User: The target is glutathione S-transferase from Cyanophyceae.

Target sequence: MNQLATNRLITIAVSHYCEKVRWALEWLKIPYVEECHVPIFHRLTTRRYGGKSVPILITPTGVFKDSTDILHHLDATSQAPQHLYPIDPNQRQEVEQLEELFDSKLGVHIRLWGYQYRGLDNREAMREMWCEDAPRFEKIGFEFAFPLMSRIVQRVYKVSAANAASSLQEIKQIFALVAERLTDDKHGYLVGDSFSAADLTFAALAAPILRPKNHRATKFLRREIAPQMAEVVLELRQTKAGKYALRQYREHR

Starting minibinder sequence: MEKKFKKFPKLLEKLVDKAVKIVNSDDGDDDEDFDEFDELLVDVLDYFVFAVDSASKKNRKKVTFKLFSFFKVYLEKLLKKLKKN

The two are predicted to dock like this:
């Protein structure tokens, strides 16, 4: 009767921070059920669990409300033979430092850049991004509230052409840092000789600008991207860091 | 339903006023405004869910559309008034 309780992952389908957690769950072979929400309307659910943002992981033993905290919990409690965080303390510290850099910088800049070029004022584009697998109540709410939602999101994330250009430069600097750490982009990892949370986090958070073929979002983001966005995607896919991230998707996702 | 909606117009007005302030202000300066908006948002959404859940199953879609239609009209009126001065 109560032998197994289901892990529940609260998300926004398009969120690259949620993709980070999806990847970790699936890589560690941990079963879960995903519950998707529309941005802003997601607050109705997240407040029940004491959070303001997604992802949130609800488990039989607790509620975890940050992608990095979730990954640590999964790794510590997993029975899988592989680990996201190395046992060696120095390597673990390197992984955690890189993960924090990517969470605080890469993920933020990718989101800003992505919103600018997909167009916050484009209802059809935002419906595609925001409403995937979400409850009917929230999809109805989106249709009525979209103009306000668009403006609020623009202000919250400071989306502008100038900021998007600055964010792209920050993204390229992080790609260069990653390239310098990789001695062999065909076989290497960011820390040590195996896949870790550092590799997972970089690849997942960069995915919107790299567009890996096996990414979940390819199943619902069907609108053609603007030529300017496509040009950046093609450029970054050809970099050492881009090829490395695409390899992580091919080999570990 | 009548009793529960007496407070809703004022709550909705507060939410919309805060949203308009956020939209019309310079970016990045008002974390208090975003926090207050979030609190008001949750309160408004709670009223929406309560109203929808209180309706019969056959009326839930209709009630949902009416609530969001009222919100949209109210927001548009407020934005027009604030833009004029």
């Amino acid at each position: 009767m109560n032998q197994l309780a289901t892990n529940r992952l609260i998300t926004i389908a398009v969120s690259h921070y949620c993709e980070k957690v999806r990847w970790a769950l699936e890589w560690l072979k941990i079963p879960y059920v995903e519950e998707c929400h529309v941005p802003i309307f997601h607050r109705l659910t997240t407040r029940r669990y004491g959070g303001k943002s997604v992802p949130i992981l609800i488990t039989p033993t607790g509620v975890f409300k940050d992608s990095t905290d979730i990954l640590h919990h999964l790794d510590a409690t997993s029975q899988a033979p592989q680990h996201l965080y190395p046992i060696d303390p120095n390597q673990r510290q390197e992984v955690e430092q890189l993960e924090e850099l990517f969470d605080s910088k890469l993920g933020v800049h990718i989101r800003l850049w992505g919103y600018q070029y997909r167009g916050l004022d484009n209802r059809e584009a935002m419906r595609e991004m925001w409403c995937e697998d979400a409850p009917r109540f929230e999809k109805i709410g989106f249709e009525f509230a979209f103009p306000l939602m668009s403006r609020i999101v623009q202000r919250v994330y400071k989306v502008s052409a100038a900021n998007a250009a600055s964010s792209l430069q920050e993204i390229k600097q992080i790609f260069a840092l990653v390239a310098e750490r990789l001695t062999d982009d065909k076989h290497g990892y960011l820390v040590g000789d195996s896949f870790s949370a550092a590799d997972l986090t970089f690849a997942a958070l960069a995915a919107p600008i790299l567009r890996p073929k096996n990414h979940r979002a390819t199943k619902f983001l069907r609108r053609e991207i603007a030529p300017q966005m496509a040009e950046v995607v093609l450029e970054l896919r050809q970099t050492k860091a881009g090829k490395y991230a695409l390899r992580q998707y091919r080999e570990h996702r | 339903m009548e009793k529960k909606f007496k407070k809703f117009p004022k709550l909705l007005e507060k939410l919309v006023d805060k949203a308009v302030k956020i939209v019309n202000s310079d970016d990045g300066d008002d974390d208090e405004d975003f926090d207050e908006f979030d609190e008001l948002l949750v309160d408004v959404l709670d009223y929406f869910v309560f109203a929808v859940d209180s309706a019969s199953k056959k009326n839930r879609k209709k009630v949902t559309f009416k609530l969001f239609s009222f919100f949209k009209v109210y927001l548009e009126k407020l934005l027009k008034k604030l833009k004029k001065n």

Reply: All structures and binding effects discussed here are computed predictions, not measurements.

User: Does F34S+L45M make the binder less effective at binding the target?

Reply: Yes, it is predicted to be less effective, so the starting design stays. Both positions lie in the binder's second helix. Phe34 rests against target Val156, whereas the small, polar serine finds no lasting partner. Met45 keeps leucine's contacts with target Phe41 and Leu44 but loses Phe137, and binder Val42 loses target Arg43. Reduced nonpolar contact is a plausible cause, though either mutation could be responsible.

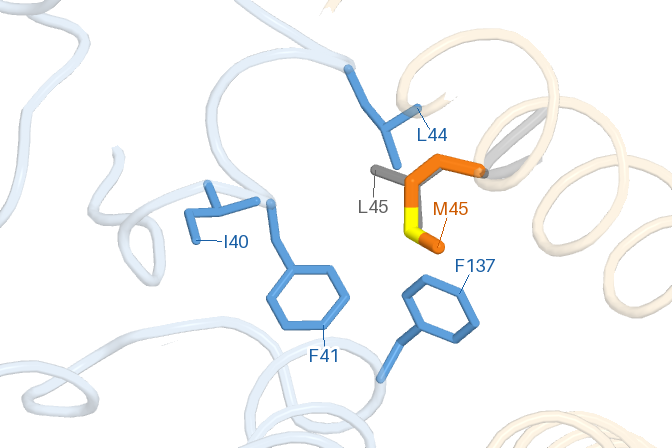
L45M is shown near target Phe41, Leu44 and Phe137, with the old side chain gray, the new one orange and target residues blue. These views use one predicted model apiece and draw its polar contacts as dashes; the text follows the consensus of the predictions, so the two can differ.

User: Is L75F a gain, a loss or neutral for binding?

Reply: Neutral, by prediction, and it is not kept. In the binder's third helix, Leu75 touches target Leu148, while phenylalanine meets Pro147 instead. Trading one nonpolar contact for another seems to add little.

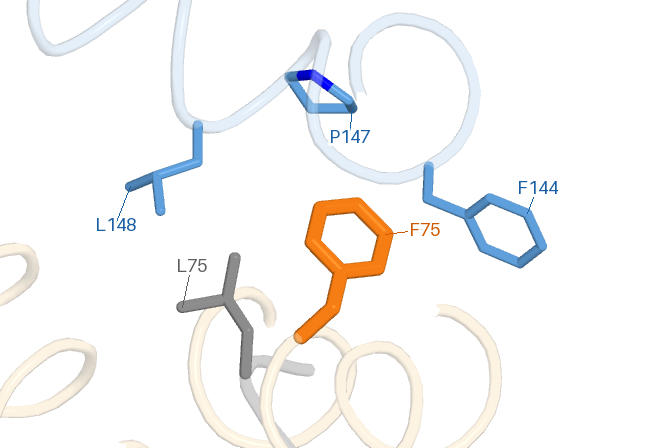
L75F is shown with target Phe144, Pro147 and Leu148.

User: How would K61L change the interaction with the target?

Reply: It is predicted to strengthen it, making this mutant the best design so far. Lys61, in the binder's third helix, has no stable contact with the target, and leucine just grazes target Arg136 and Ile140. Such light contact explains little, but removing a positive charge near an arginine and offering isoleucine a nonpolar neighbor may both help.

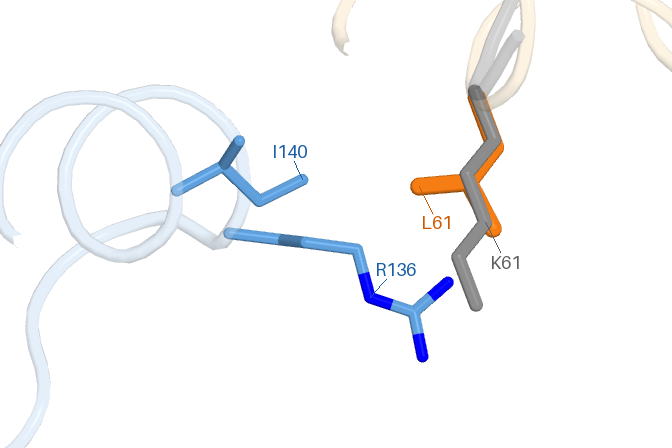
K61L is shown with target Arg136 and Ile140.

User: In which direction does F71R+K72M shift affinity?

Reply: Downward; predicted affinity drops, and the pair is discarded. In the binder's third helix, Phe71 lies against target Ala145, a contact arginine fails to hold. Met72 touches target Phe144 just as lysine does. Replacing an aromatic ring with a charge beside a nonpolar surface is the likelier cost, although the mutations are not separated.

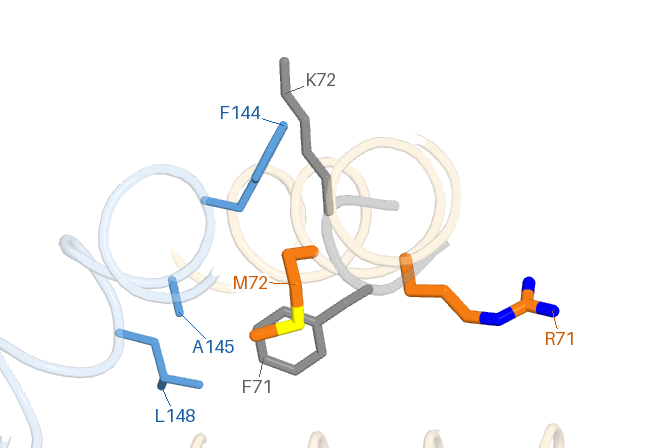
F71R+K72M is shown with target Phe144, Ala145 and Leu148.

User: Where does T64E stand relative to the best design so far?

Reply: Behind it in predicted binding, so threonine stays. Thr64, in the binder's third helix, contacts target Phe137 and Ile140. Glutamate retains Phe137 and forms a salt bridge with target Arg136, but gives up Ile140. An exposed salt bridge competes with water, and it may not repay the lost contact or the cost of placing a charge beside hydrophobic residues.

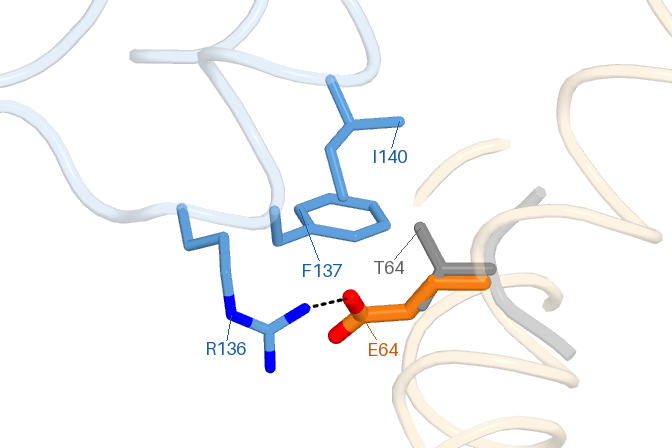
T64E is shown with target Arg136, Phe137 and Ile140.

User: Following V23L+L75V, how does the binder compare with the best design so far?

Reply: It is predicted to bind better, and both mutations join K61L. In the binder's first helix, Val23 touches target Arg151 and Ile152, and the longer leucine also reaches Arg155. Val75 preserves the contact with target Leu148. Binder Phe34 gains target Arg155 too, while binder Ala19, Ile22 and Leu41 lose target Leu148, Ile152 and Arg43, respectively. Closer packing along the nonpolar stem of Arg155 may help, but the credit belongs to the pair.

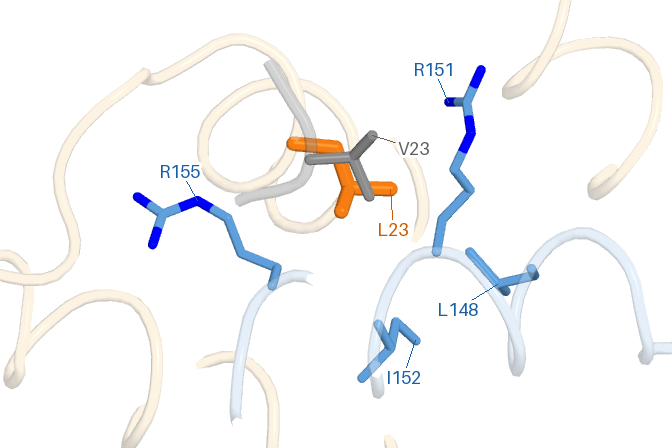
V23L is shown with target Leu148, Arg151, Ile152 and Arg155.

User: Does V63A+T64E make the binder less effective?

Reply: Yes, the prediction is weaker binding, and neither is kept. Binder position 63, in the third helix, makes no lasting target contact as valine or alanine. Glu64 again exchanges target Ile140 for a salt bridge with Arg136. Elsewhere, binder Asp38 gains target Arg43 and binder Asp43 pairs with target Arg47, but binder Val49 and Phe71 lose target Leu44 and Ala145. The new charged contacts apparently do not offset the nonpolar losses.

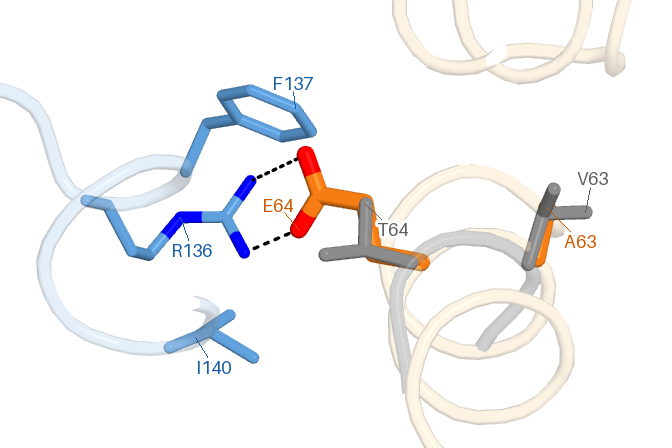
V63A+T64E is shown with target Arg136, Phe137 and Ile140.

User: Would you label T64E+L82I a gain, a loss or neutral?

Reply: A predicted loss, so it is set aside. Glu64 pairs with target Arg136 and touches Phe137, at the expense of Ile140. In the binder's terminal loop, Ile82 sits more firmly against target Arg151 than leucine does. However, binder Phe65 and Phe68 lose target Ile140 and Phe41, respectively, suggesting a poorer fit along the third helix.

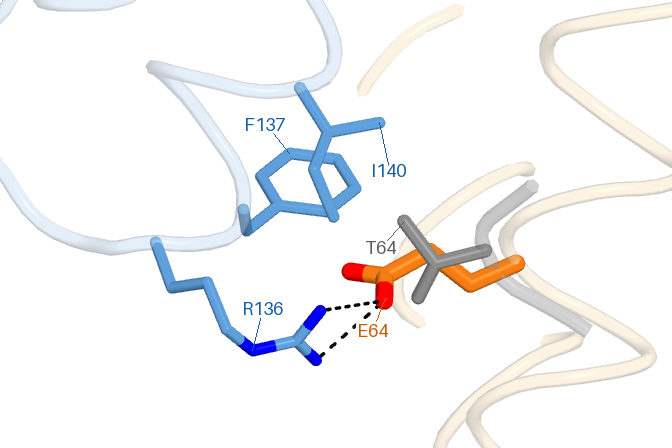
T64E is shown with target Arg136, Phe137 and Ile140.

User: How would F48Y change the interaction?

Reply: It would weaken it, according to the prediction, so Phe48 remains. Either ring at this position in the binder's second helix leans on target Phe137, so the contacts do not explain the decline. Tyrosine's hydroxyl might be poorly accommodated in nonpolar surroundings.

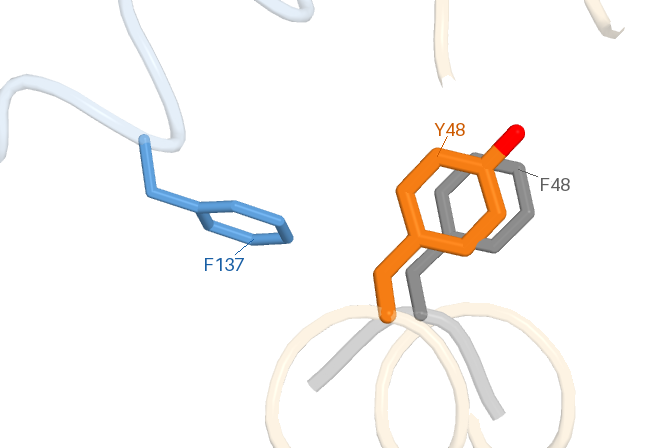
F48Y is shown with target Phe137.

User: Which way does I22V+F34Y shift affinity?

Reply: Upward; predicted affinity rises, and this mutant becomes the best design so far. In the binder's first helix, Val22 keeps isoleucine's backbone hydrogen bond to target Arg155. Tyr34 holds target Val156 but drops phenylalanine's contact with Arg155. Further along the second helix, binder Asp38 gains contact with target Arg43, and binder Glu39 forms salt bridges with Arg43 and Arg47. The benefit may come from this helix settling against the arginines, though neither mutation can be credited alone.

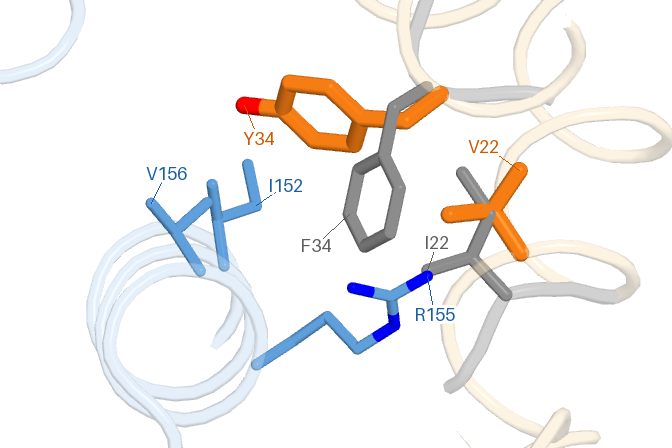
I22V+F34Y is shown with target Ile152, Arg155 and Val156.

User: Where does F65I+L82I stand against the best design so far?

Reply: About level in predicted binding, and it is not adopted. Phe65, in the binder's third helix, lies against target Ile140 and Phe144, which the smaller isoleucine only brushes. Ile82 likewise has a lighter contact with target Arg151 than leucine. Both positions remain hydrophobic, which may be why the looser fit is tolerated.

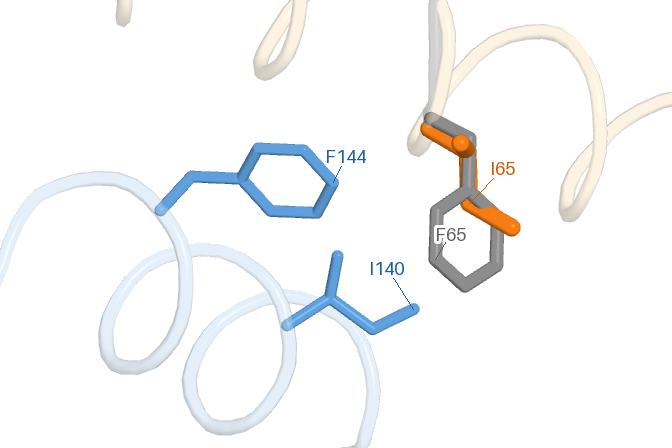
F65I is shown with target Ile140 and Phe144.

User: After V42T+D46E, how does the binder compare?

Reply: It is expected to bind comparably, so the best design so far stands. Both positions are in the binder's second helix. Threonine, similar in shape to valine, keeps the contacts with target Arg43, Leu44 and Arg47. Asp46 only skims target Leu44 and Arg47, while the longer glutamate forms a salt bridge with Arg47. Binder Glu39 also gains a backbone hydrogen bond involving that arginine. These polar additions bring no evident net benefit.

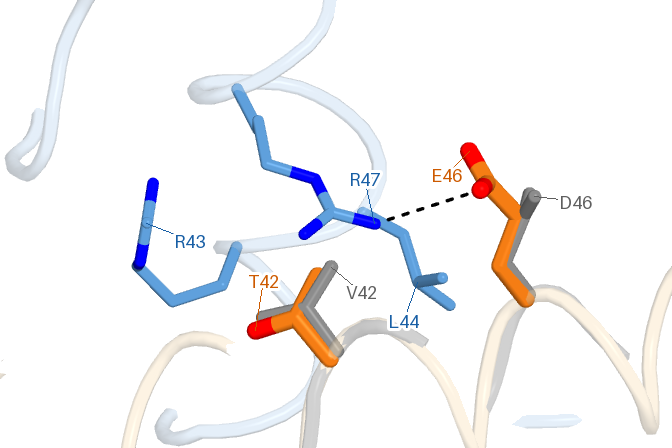
V42T+D46E is shown with target Arg43, Leu44 and Arg47.

User: Does D46E+S69G make the binder less effective?

Reply: No; it is predicted to be about equally effective, and it is not carried forward. Glu46 again pairs with target Arg47 and now also rests on Leu44. In the binder's third helix, serine and glycine at position 69 both have only marginal contact with target Phe144. Binder Glu39 already engages Arg47 in the best design so far, so another acidic partner may have little to offer.

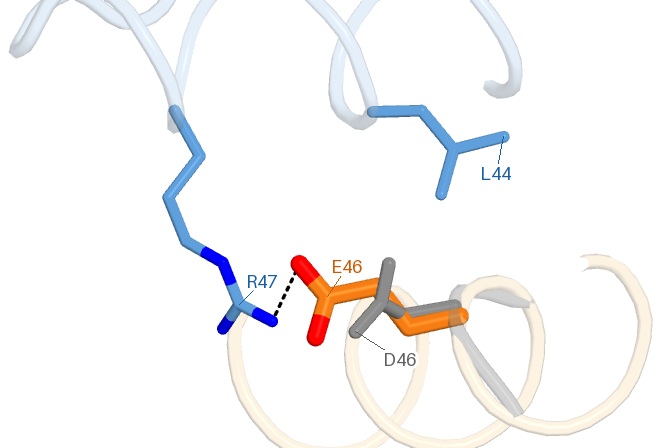
D46E is shown with target Leu44 and Arg47.

User: Is L23I+F65H a gain, a loss or neutral?

Reply: A loss in computed binding, so both are dropped. Ile23 keeps target Arg151 and Ile152 but lacks leucine's contact with Arg155. The more polar His65 keeps target Ile140 but loses Phe144. Binder Val22 gains target Ile152 while losing its hydrogen bond to Arg155, and binder Glu39 loses both salt bridges. The disruption spans all three binder helices and cannot be assigned to one mutation.

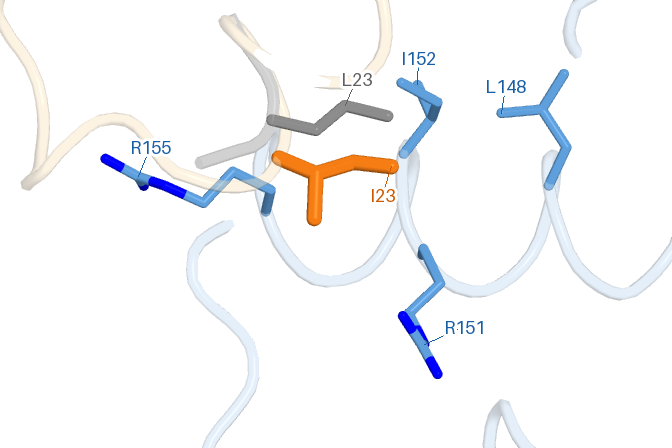
L23I is shown with target Leu148, Arg151, Ile152 and Arg155.

User: How would T64E alone change the interaction in the best design so far?

Reply: It is predicted to weaken it, and Thr64 stays. Glutamate gains the salt bridge with target Arg136 and a contact with Phe137, but loses Ile140. That loss accompanies every T64E mutant, suggesting that a compact side chain against Ile140 matters more here than charge pairing.

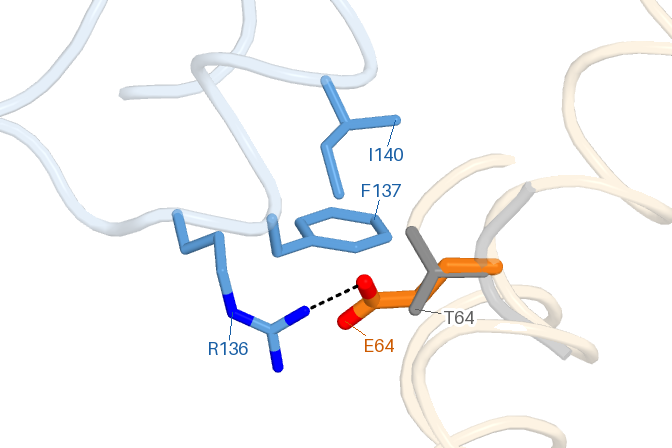
T64E is shown with target Arg136, Phe137 and Ile140.

User: In which direction does L41A+F65I move affinity?

Reply: Downward in the prediction, so the pair is not retained. Leu41, in the binder's second helix, touches target Ile40, and alanine appears too short to do so. Ile65 again only brushes target Ile140 and Phe144. Binder Val22 and Tyr34 gain target Ile152, but binder Val22 and Leu23 lose Arg155, and binder Leu78 loses Leu148. Since F65I is tolerated alongside L82I, suspicion falls on L41A, though it is not tested alone.

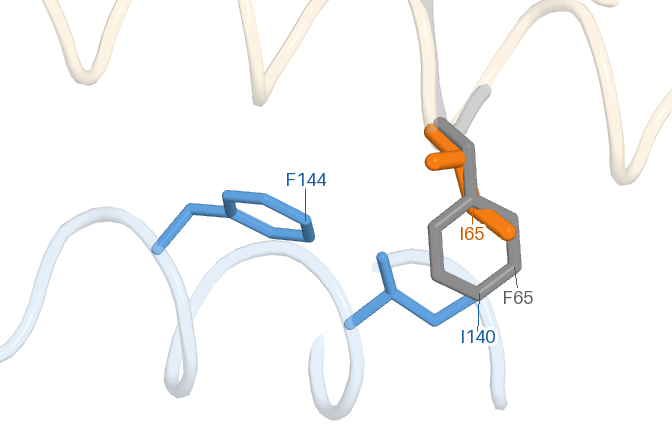
F65I is shown with target Ile140 and Phe144.

User: Where does L23K+L45V stand relative to the best design so far?

Reply: Far behind in predicted binding, and it is discarded. Binder Leu23 normally meets target Arg151, Ile152 and Arg155, and binder Leu45 meets target Phe41 and Leu44. The mutant has no reliably modelled binding position, so its contacts cannot be described. Lysine could be repelled by the arginines, and the shorter valine, which favors helices less, could undermine the hydrophobic patch.

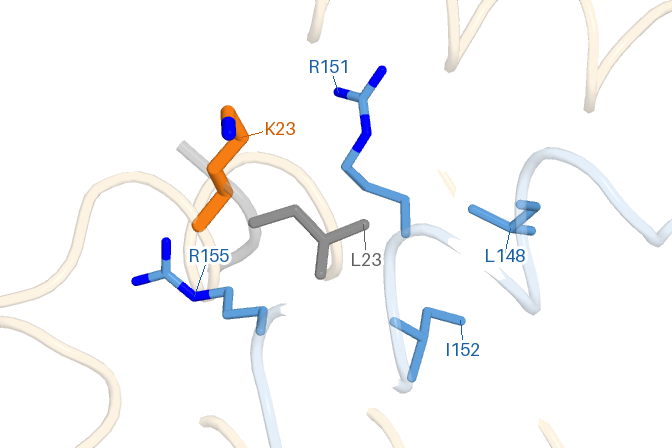
L23K is shown with target Leu148, Arg151, Ile152 and Arg155.

User: Following V42T alone, how does the binder compare?

Reply: It is predicted to bind comparably, so Val42 stays. Threonine matches valine's contacts with target Arg43, Leu44 and Arg47. Both side chains are small and branched, suggesting that this partly polar site accepts a hydroxyl when the shape is preserved.

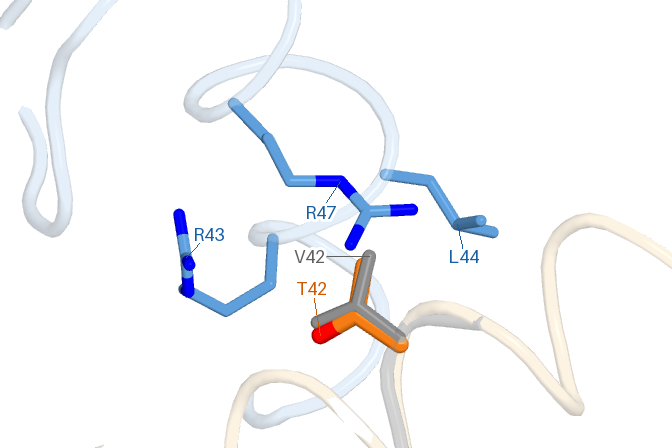
V42T is shown with target Arg43, Leu44 and Arg47.

User: Which design is best overall, and what does this target want from a binder?

Reply: The best combines K61L, V23L+L75V and I22V+F34Y. It is predicted to bind far better than the starting design, with a confidently modelled interface.

Final sequence: MEKKFKKFPKLLEKLVDKAVKVLNSDDGDDDEDYDEFDELLVDVLDYFVFAVDSASKKNRLKVTFKLFSFFKVYVEKLLKKLKKN

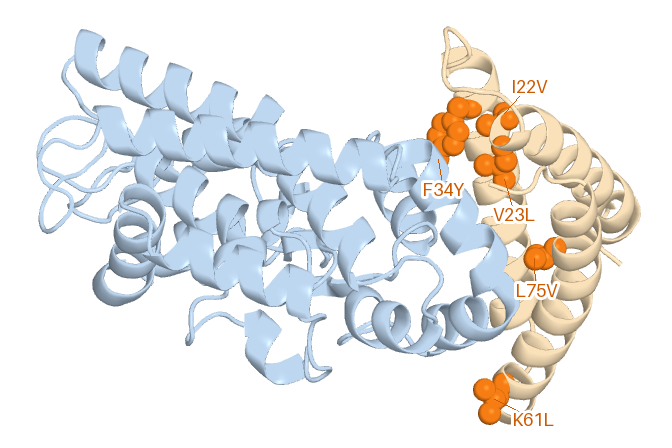
The whole final complex is shown with the target pale blue, the binder pale orange and side chains that differ from the start as orange spheres.

The predictions favor a broad hydrophobic face. Binder Leu41, Leu45, Phe48 and Val49 cover target Ile40, Phe41, Leu44 and Phe137. Binder Phe68 spans target Phe41, Phe137, Ile140, Gly141 and Phe144, flanked by Phe65, Phe71 and Val75 on the binder's third helix. Compact Thr64 suits target Ile140, and leucine is preferred to lysine at binder position 61.

Around target Arg151 to Val156, the favored arrangement has binder Leu23 lying along the arginines, a backbone hydrogen bond from Val22 and an aromatic ring at position 34. Acidic binder residues Asp30, Asp35, Asp38, Glu39 and Asp43 complement target Arg155, Lys52, Arg43 and Arg47. Binder position 42 accepts valine or threonine, and position 75 tolerates different hydrophobic side chains.

The predictions argue against glutamate at binder position 64 and tyrosine at 48. Less certainly, because the evidence comes from paired mutations, they discourage shrinking Leu41 or Leu45, putting serine at 34 or histidine at 65, and placing positive charges at 23 or 71. An extra salt bridge offers little predicted benefit at 46 and is best avoided where it displaces nonpolar contact.